# A helical minibinder against a Slackia HD domain protein

The starting design is a 76-residue minibinder that lays its first and fourth helices against a largely helical face of an HD domain-containing protein from Slackia.

Target sequence: MPAVDAIRRHPDFVDHMKRIHRAELSREFCCHGIDHLLDVARIAYIRVLERKMPFRKETVYAAALLHDLGKAEQYEHGEPHEVAGARVATNILMDIDGFSALEKTAIVAAVAQHRCFADDASPLGKLLYEADKVSRPCYACVARERCDWLPEKMNVGIKI

Starting binder: GEIERLRRAEQEAKRLVVAFKLGQARRHRARAIAFLERNVPPEEAERARREPDPYRLLAMVMEAGLKLRDRLRALQ

Predicted starting complex, target first:
Amino acid sequence: MPAVDAIRRHPDFVDHMKRIHRAELSREFCCHGIDHLLDVARIAYIRVLERKMPFRKETVYAAALLHDLGKAEQYEHGEPHEVAGARVATNILMDIDGFSALEKTAIVAAVAQHRCFADDASPLGKLLYEADKVSRPCYACVARERCDWLPEKMNVGIKI
Amino acid sequence: GEIERLRRAEQEAKRLVVAFKLGQARRHRARAIAFLERNVPPEEAERARREPDPYRLLAMVMEAGLKLRDRLRALQ
Repeated sequence: MPAVDAIRRHPDFVDHMKRIHRAELSREFCCHGIDHLLDVARIAYIRVLERKMPFRKETVYAAALLHDLGKAEQYEHGEPHEVAGARVATNILMDIDGFSALEKTAIVAAVAQHRCFADDASPLGKLLYEADKVSRPCYACVARERCDWLPEKMNVGIKI
Repeated sequence: GEIERLRRAEQEAKRLVVAFKLGQARRHRARAIAFLERNVPPEEAERARREPDPYRLLAMVMEAGLKLRDRLRALQ
């Protein structure tokens, strides 16, 4: 997926991923590295296929890769990561060919909305939120007792 | 000058896209239309006034932002 590879290689993507990794050096679980982003992408796209949703694979993967970049600003100075992430995603997507203006807008909106399941969230935003939630391997987490998630939010089983 | 004006317009386009919330769609719609009236040809602004879908309207803002970025890159 050349357009998705262009996102991953973008200097702002690389920079934000390094800043997130640095902030998470002492974190035992639920880190926000490339493996997490690709898990979210794969779960989301499986659901696109199962629900026959009108999203290209590239659109889903782009939204997933971009959705947590704002964690860098959140760790560093407390800005909500969906807000910072939407801004960073907009800057990256405006440098990238291979997406229409409508697709770029849908991706940015999805990143901005991935922390809440609201009636005003787009279909891509709801998809990203759902995939992000089920991606967490709480059922195998050695740090589960120290986790800040409420117990009712934890994944007790493997989900897609 | 022109470079600074185009840069401010591009940043306004980005801000409108990033800040969009469907629960405030009336306010966001008014801001998007006002932006497009200043930054695109009249026939495109008229299409925006008739666009009922807030995400398609926001895509028009994104498209204008991309054209502004392209013009900035040509001047720099």

From binder helix 1, Lys14, Val17, Val18 and Leu22 reach target Thr90, Val108, Ala86 and Asp120, respectively. Helix 4 runs from Tyr55, beside target Ser122, to Arg69 and Arg73, which pair with target Asp95. In between, binder Met62 and Leu66 lie against target Met94.

Every structure and binding outcome here is computed, and none is measured. Each round makes one or two replacements in the reference, the best design so far, which changes only when a variant outranks it.

## The contact faces of helices 1 and 4

Round 1 makes p.Lys14Asn in helix 1, where the lysine lies across target Thr90 and Met94 and hydrogen-bonds to Asn91. With the asparagine introduced, predicted affinity falls sharply. The variant has no reliable bound arrangement, so there are no new contacts to inspect. Presumably asparagine is too short to offer both lysine's aliphatic stem and its distant polar tip.

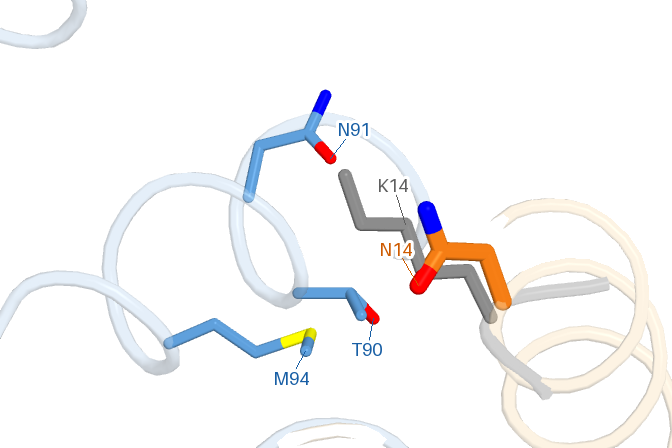
The p.Lys14Asn variant is laid onto the earlier pose, with the old side chain gray, the new one orange, and target Thr90, Asn91 and Met94 blue. Dashes in these pictures mark polar contacts in a single prediction; only those that persist from model to model count as bonds in the text.

Round 2 combines p.Leu22Met and p.Leu66Tyr, replacing leucines that touch target Asp120 and Met94, respectively. My reading of the prediction is that the pair greatly weakens binding. No convincing complex forms. A bulky phenol may fit poorly beside target Met94, but the two replacements cannot be judged separately.

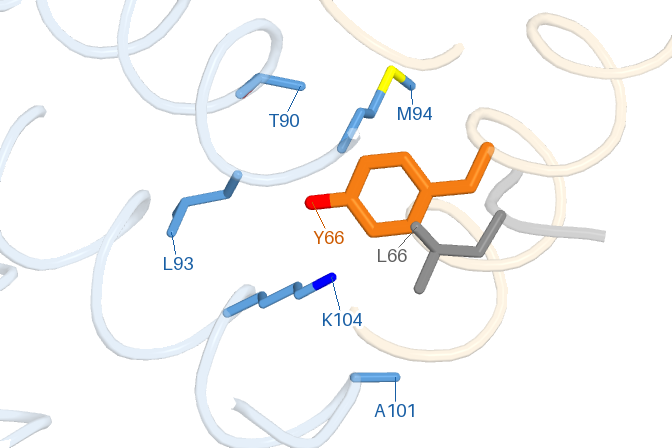
The p.Leu66Tyr site is shown with target Thr90, Leu93, Met94, Ala101 and Lys104.

Round 3 makes p.Met62Gln in helix 4, where the methionine nestles among target Met94, Ala101 and Lys104. The prediction classes this mutant as strongly affinity-reducing, and its placement on the target is uncertain. Glutamine has about methionine's length, so the likely trouble is putting a polar amide against a largely nonpolar surface.

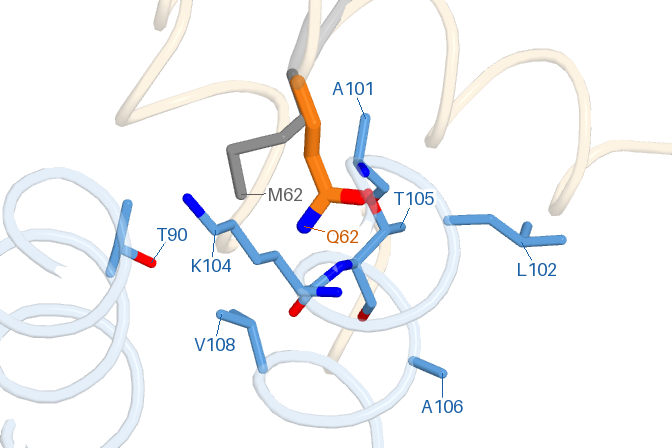
The p.Met62Gln variant is laid onto the earlier pose beside target Thr90, Ala101, Leu102, Lys104, Thr105, Ala106 and Val108.

Round 4 pairs p.Lys14Leu with p.Leu22Phe, changing the residues against target Thr90, Asn91 and Met94 and against target Asp120. If both were made, binding would probably be compromised, according to the model. The binder shifts: Leu14 meets target Arg87 in place of lysine's partners, while Phe22 lies on target Gln113, Ala121 and Ser122 and makes a main-chain hydrogen bond with Asp120. Other contacts rearrange along both helices. Losing the bond to target Asn91 may contribute, though neither replacement is isolated.

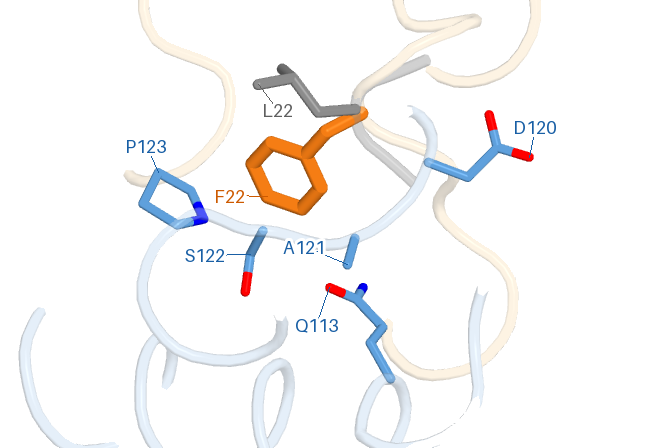
The p.Leu22Phe site, with the old binder laid onto the new pose, is shown beside target Gln113, Asp120, Ala121, Ser122 and Pro123.

Round 5 makes p.Glu10Val and p.Arg73Tyr. The glutamate only grazes target Met94, and the arginine forms a salt bridge with target Asp95. When both enter the reference, predicted binding holds about steady. Neither new side chain keeps a lasting contact, which suggests that this salt bridge contributes little, as is common for ion pairs competing with water. The starting design remains the reference.

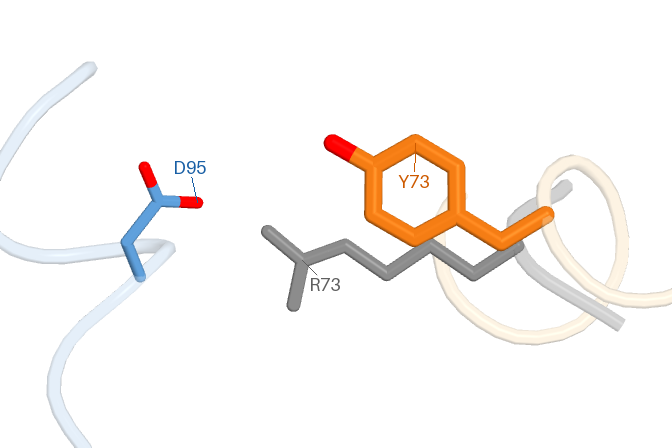
The p.Arg73Tyr site is shown with target Asp95.

## The surface around target Val108

Round 6 makes p.Lys21Ala in helix 1, where the lysine has no persistent target partner. The replacement makes predicted binding stronger, and this variant becomes the reference. Ala21 settles against target Val108 and Ala109. Nearby, binder Val17 gains target Thr90, and binder Leu22 leaves target Asp120 for Val83 and Ala112. I infer that a methyl group lets the helix seat where a long, charged side chain cannot fit comfortably.

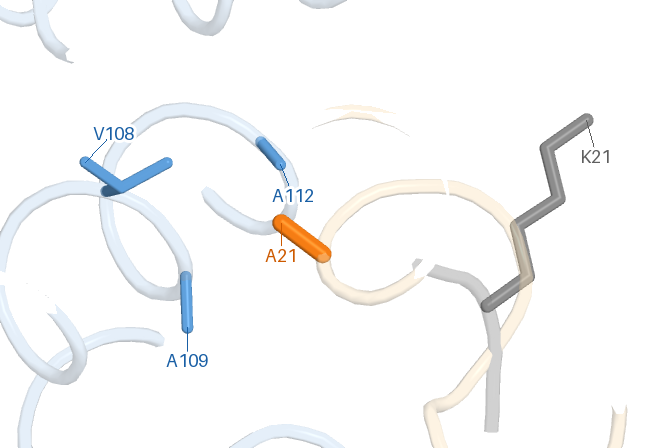
The p.Lys21Ala site, with the old binder laid onto the new pose, is shown beside target Val108, Ala109 and Ala112.

Round 7 combines p.Val17Tyr with p.Gln24His. The valine sits between target Thr90 and Val108, while the glutamine, in helix 2, has no regular contact. With these introduced, computed affinity falls. Tyr17 keeps valine's partners, adds target Thr105, and hydrogen-bonds to that threonine and the backbone of Lys104 and Thr105. His24 just brushes target Asp120, and binder Lys14 loses target Thr90. The ring may disturb its neighbor, and new hydrogen bonds need not repay the cost of shedding water, but the histidine could also contribute.

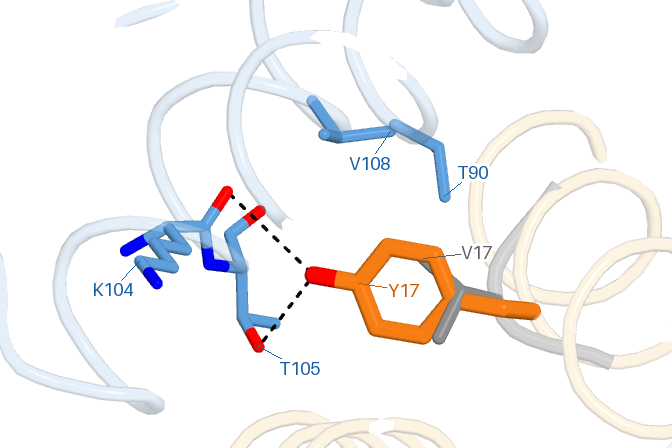
The p.Val17Tyr site is shown with target Thr90, Lys104, Thr105 and Val108.

Round 8 makes p.Met62Gln again, now alongside Ala21, removing the methionine that touches target Met94, Ala101 and Lys104. My expectation from the model is that it weakens binding. This time a complex can be read, and Gln62 retains only target Lys104. Binder Glu10 gains target Met94 and binder Arg69 pairs with target Asp95, without making up the difference. This supports a need for nonpolar packing at position 62.

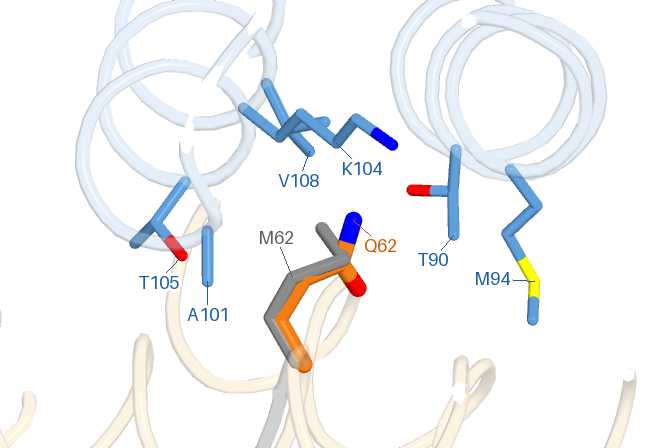
The p.Met62Gln site is shown with target Thr90, Met94, Ala101, Lys104, Thr105 and Val108.

Round 9 makes p.Ala21Ile and p.Leu22Trp. The alanine rests on target Val108 and Ala109, and the leucine on target Glu82, Val83 and Ala112. The double mutant is computed to be affinity-reducing. Both larger residues keep those partners, but binder Lys14 loses its hydrogen bond to target Asn91, and binder Val17 and Val18 come away from target Val108 and Ala86. The added bulk seems to prop helix 1 off the surface.

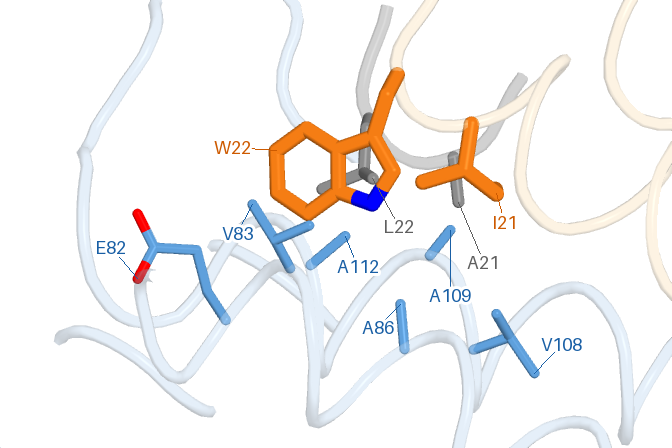
The p.Leu22Trp and p.Ala21Ile sites are shown with target Glu82, Val83, Ala86, Val108, Ala109 and Ala112.

Round 10 makes p.Ala21Tyr alone, at the same contact with target Val108 and Ala109. If this were made, binding would be expected to suffer severely. The model finds no dependable way to dock the variant. Taken with lysine and isoleucine, tyrosine suggests that this spot has room for only a small side chain.

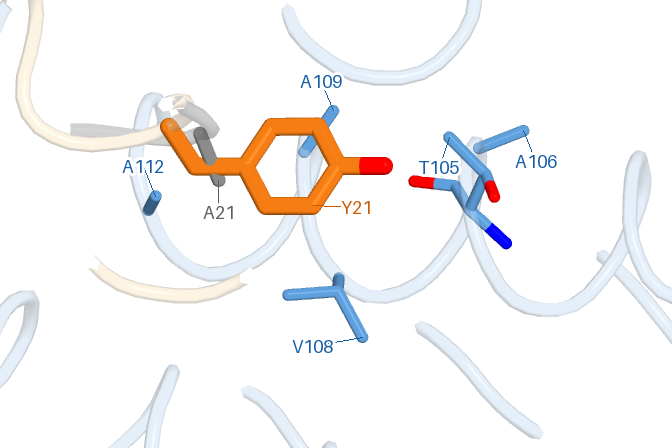
The p.Ala21Tyr site is shown with target Thr105, Ala106, Val108, Ala109 and Ala112.

## The rim near target Gln113 and Asp95

Round 11 makes p.Leu22Asp, replacing the leucine on target Glu82, Val83 and Ala112. When it enters the reference, modelled binding stays about level. Asp22 only skims target Ala112, while the backbone of binder Ala21 gains a hydrogen bond to target Gln113. Either leucine's packing is worth little or the new bond offsets its loss. The reference keeps leucine.

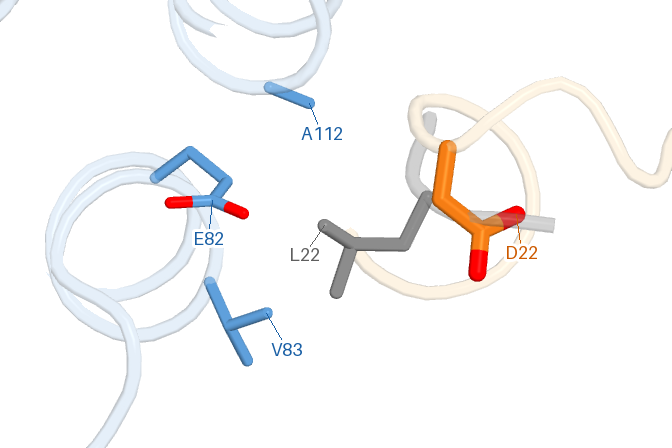
The p.Leu22Asp site is shown with target Glu82, Val83 and Ala112.

Round 12 combines p.Tyr55Trp and p.Arg69Lys. The tyrosine touches target Ala109 and Ser122 and hydrogen-bonds to Gln113. The arginine lies on target Met94, bonds to its backbone and pairs with Asp97, close to the like charge of Lys104. The replacements make predicted binding little different and are not kept. Trp55 retains only target Ala109, while Lys69 touches target Met94 and pairs with Asp95, which binder Arg73 releases. Both ends of this helical face appear to tolerate conservative changes.

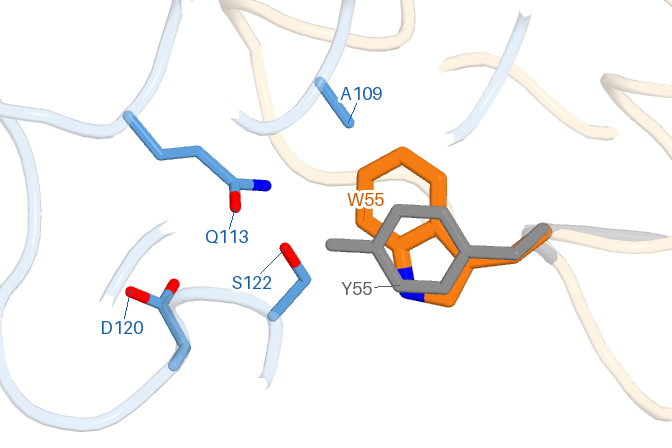
The p.Tyr55Trp site is shown with target Ala109, Gln113, Asp120 and Ser122.

## The target helix from Ala86 to Met94

Round 13 makes p.Val17Leu, between target Thr90 and Val108. With leucine introduced, predicted affinity holds roughly steady. Leu17 keeps target Thr90 but loses Val108, and binder Tyr55 gains hydrogen bonds to the backbone of target Asp120 and Ser122. This looks like an even trade, and valine stays.

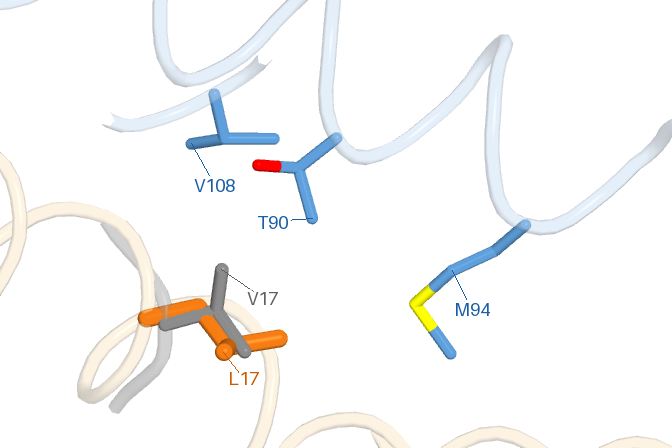
The p.Val17Leu site is shown with target Thr90, Met94 and Val108.

Round 14 makes p.Val18Ile, where the valine leans on target Ala86 and Arg87. My guess, following the prediction, is that binding is essentially unchanged. Isoleucine has the same partners, so its extra carbon apparently finds nothing useful to cover. It is not carried forward.

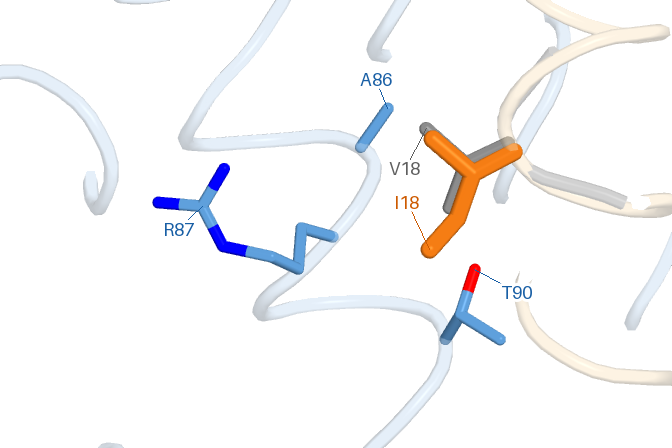
The p.Val18Ile site is shown with target Ala86, Arg87 and Thr90.

Round 15 makes p.Leu66Phe, changing a helix 4 contact with target Met94. The mutant's predicted class is affinity-reducing. Phe66 spreads over target Met94, Ala101 and Lys104, while binder Met62 loses target Met94 and Ala101. Gains by binder Ala59 on target Ala101 and binder Arg69 on target Asp95 do not compensate. The ring probably displaces a better-fitting methionine, which could also apply to the tyrosine in round 2.

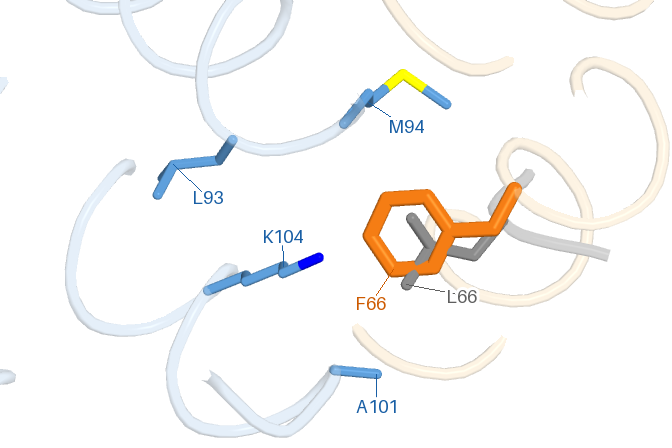
The p.Leu66Phe site is shown with target Leu93, Met94, Ala101 and Lys104.

## The surface from target Thr105 to Asp95

Round 16 makes p.Leu58Phe in helix 4, where the leucine rests on target Thr105. If it were made, binding would be expected to improve, and the variant becomes the reference. Phe58 itself hardly reaches that threonine, but binder Phe20 now lies against it. Meanwhile binder Val17 and Leu22 lose target Thr90 and Ala112, and binder Tyr55 loses its bond to target Gln113. The contacts do not readily explain the gain; repacking within the binder is one possibility.

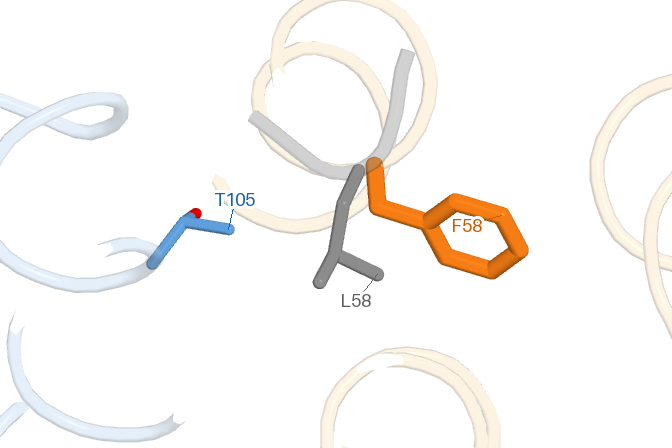
The p.Leu58Phe site is shown with target Thr105.

Round 17 combines p.Val17Ile and p.Tyr55Met. The valine now touches only target Val108, while the tyrosine lies on target Ala106 and Ala109 and hydrogen-bonds to Ser122. When the pair enters the reference, predicted binding improves, and both are kept. Ile17 spans target Thr90 and Val108, and Met55 settles on target Thr105 and Ala106. Isoleucine adds reach while keeping valine's branching, and flexible methionine may follow the surface well. Either or both could be responsible.

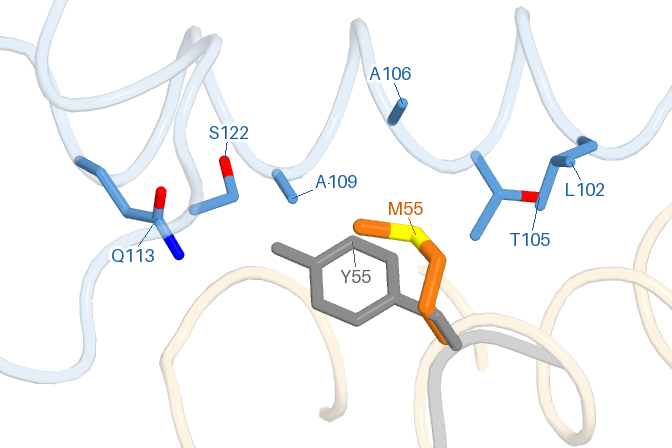
The p.Tyr55Met site is shown with target Leu102, Thr105, Ala106, Ala109, Gln113 and Ser122.

Round 18 makes p.Val18Ala and p.Phe58Asn. The valine contacts target Ala86 and Arg87, and the phenylalanine grazes target Thr105. With both introduced, computed affinity drops. Ala18 keeps only target Ala86, and Asn58 touches target Thr105. Binder Ile17 and Phe20 lose target Val108 and Thr105, although binder Leu22 and Met55 pick up contacts. Reduced nonpolar bulk plausibly loosens the packing, with each replacement's share unknown.

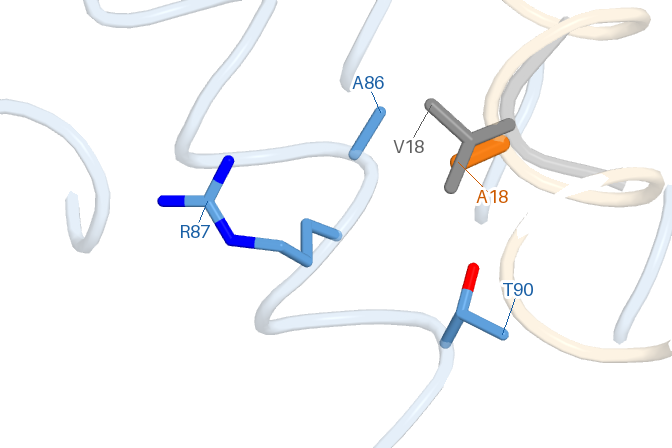
The p.Val18Ala site is shown with target Ala86, Arg87 and Thr90.

Round 19 makes p.Arg73Val, replacing the arginine paired with target Asp95. I read the prediction as leaving binding about unchanged. Val73 has no stable target contact, so the salt bridge again seems dispensable, as in round 5. The reference keeps arginine.

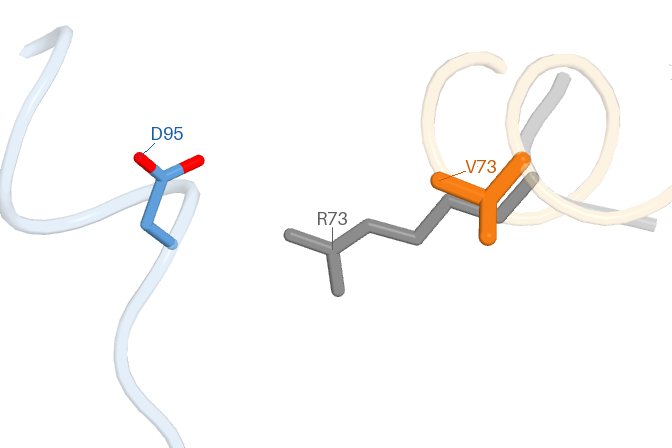
The p.Arg73Val site is shown with target Asp95.

## The interface as a whole

The best design is the round 17 variant, which carries p.Val17Ile, p.Lys21Ala, p.Tyr55Met and p.Leu58Phe. It is predicted to bind far better than the start, and its interface is modelled with confidence.

Final binder: GEIERLRRAEQEAKRLIVAFALGQARRHRARAIAFLERNVPPEEAERARREPDPMRLFAMVMEAGLKLRDRLRALQ

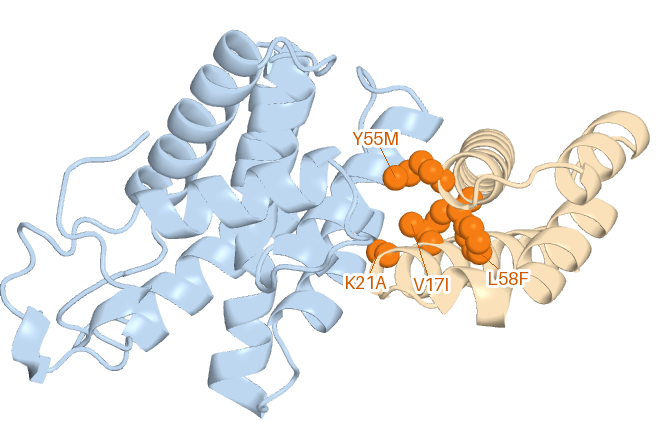
The whole final complex shows the target in pale blue, the binder in pale orange, and the side chains that differ from the start as orange spheres.

On binder helix 1, the predictions favor a close fit with modest side chains. Position 21 does best with alanine against target Val108 and Ala109. Branched aliphatic residues suit position 17, between target Thr90 and Val108, and position 18, over target Ala86 and Arg87. Position 14 favors lysine, which covers target Thr90 and Met94 while hydrogen-bonding to Asn91.

On binder helix 4, they favor methionine at 62 among target Met94, Ala101 and Lys104, with leucine beside it at 66. Phenylalanine is preferred at 58, perhaps indirectly, and methionine at 55 works in combination with Ile17. Binder positions 22 and 73 are more forgiving, since each can give up its contacts at little predicted cost.

The predictions argue against bulk at binder position 21, a polar amide at 62 and aromatic rings at 66. They also disfavor shortening Lys14 and, on the weaker evidence of paired replacements, a tyrosine at 17 or trimming 18 and 58 together. On this surface, a larger side chain should be judged by what happens to its neighbors' contacts as well as its own.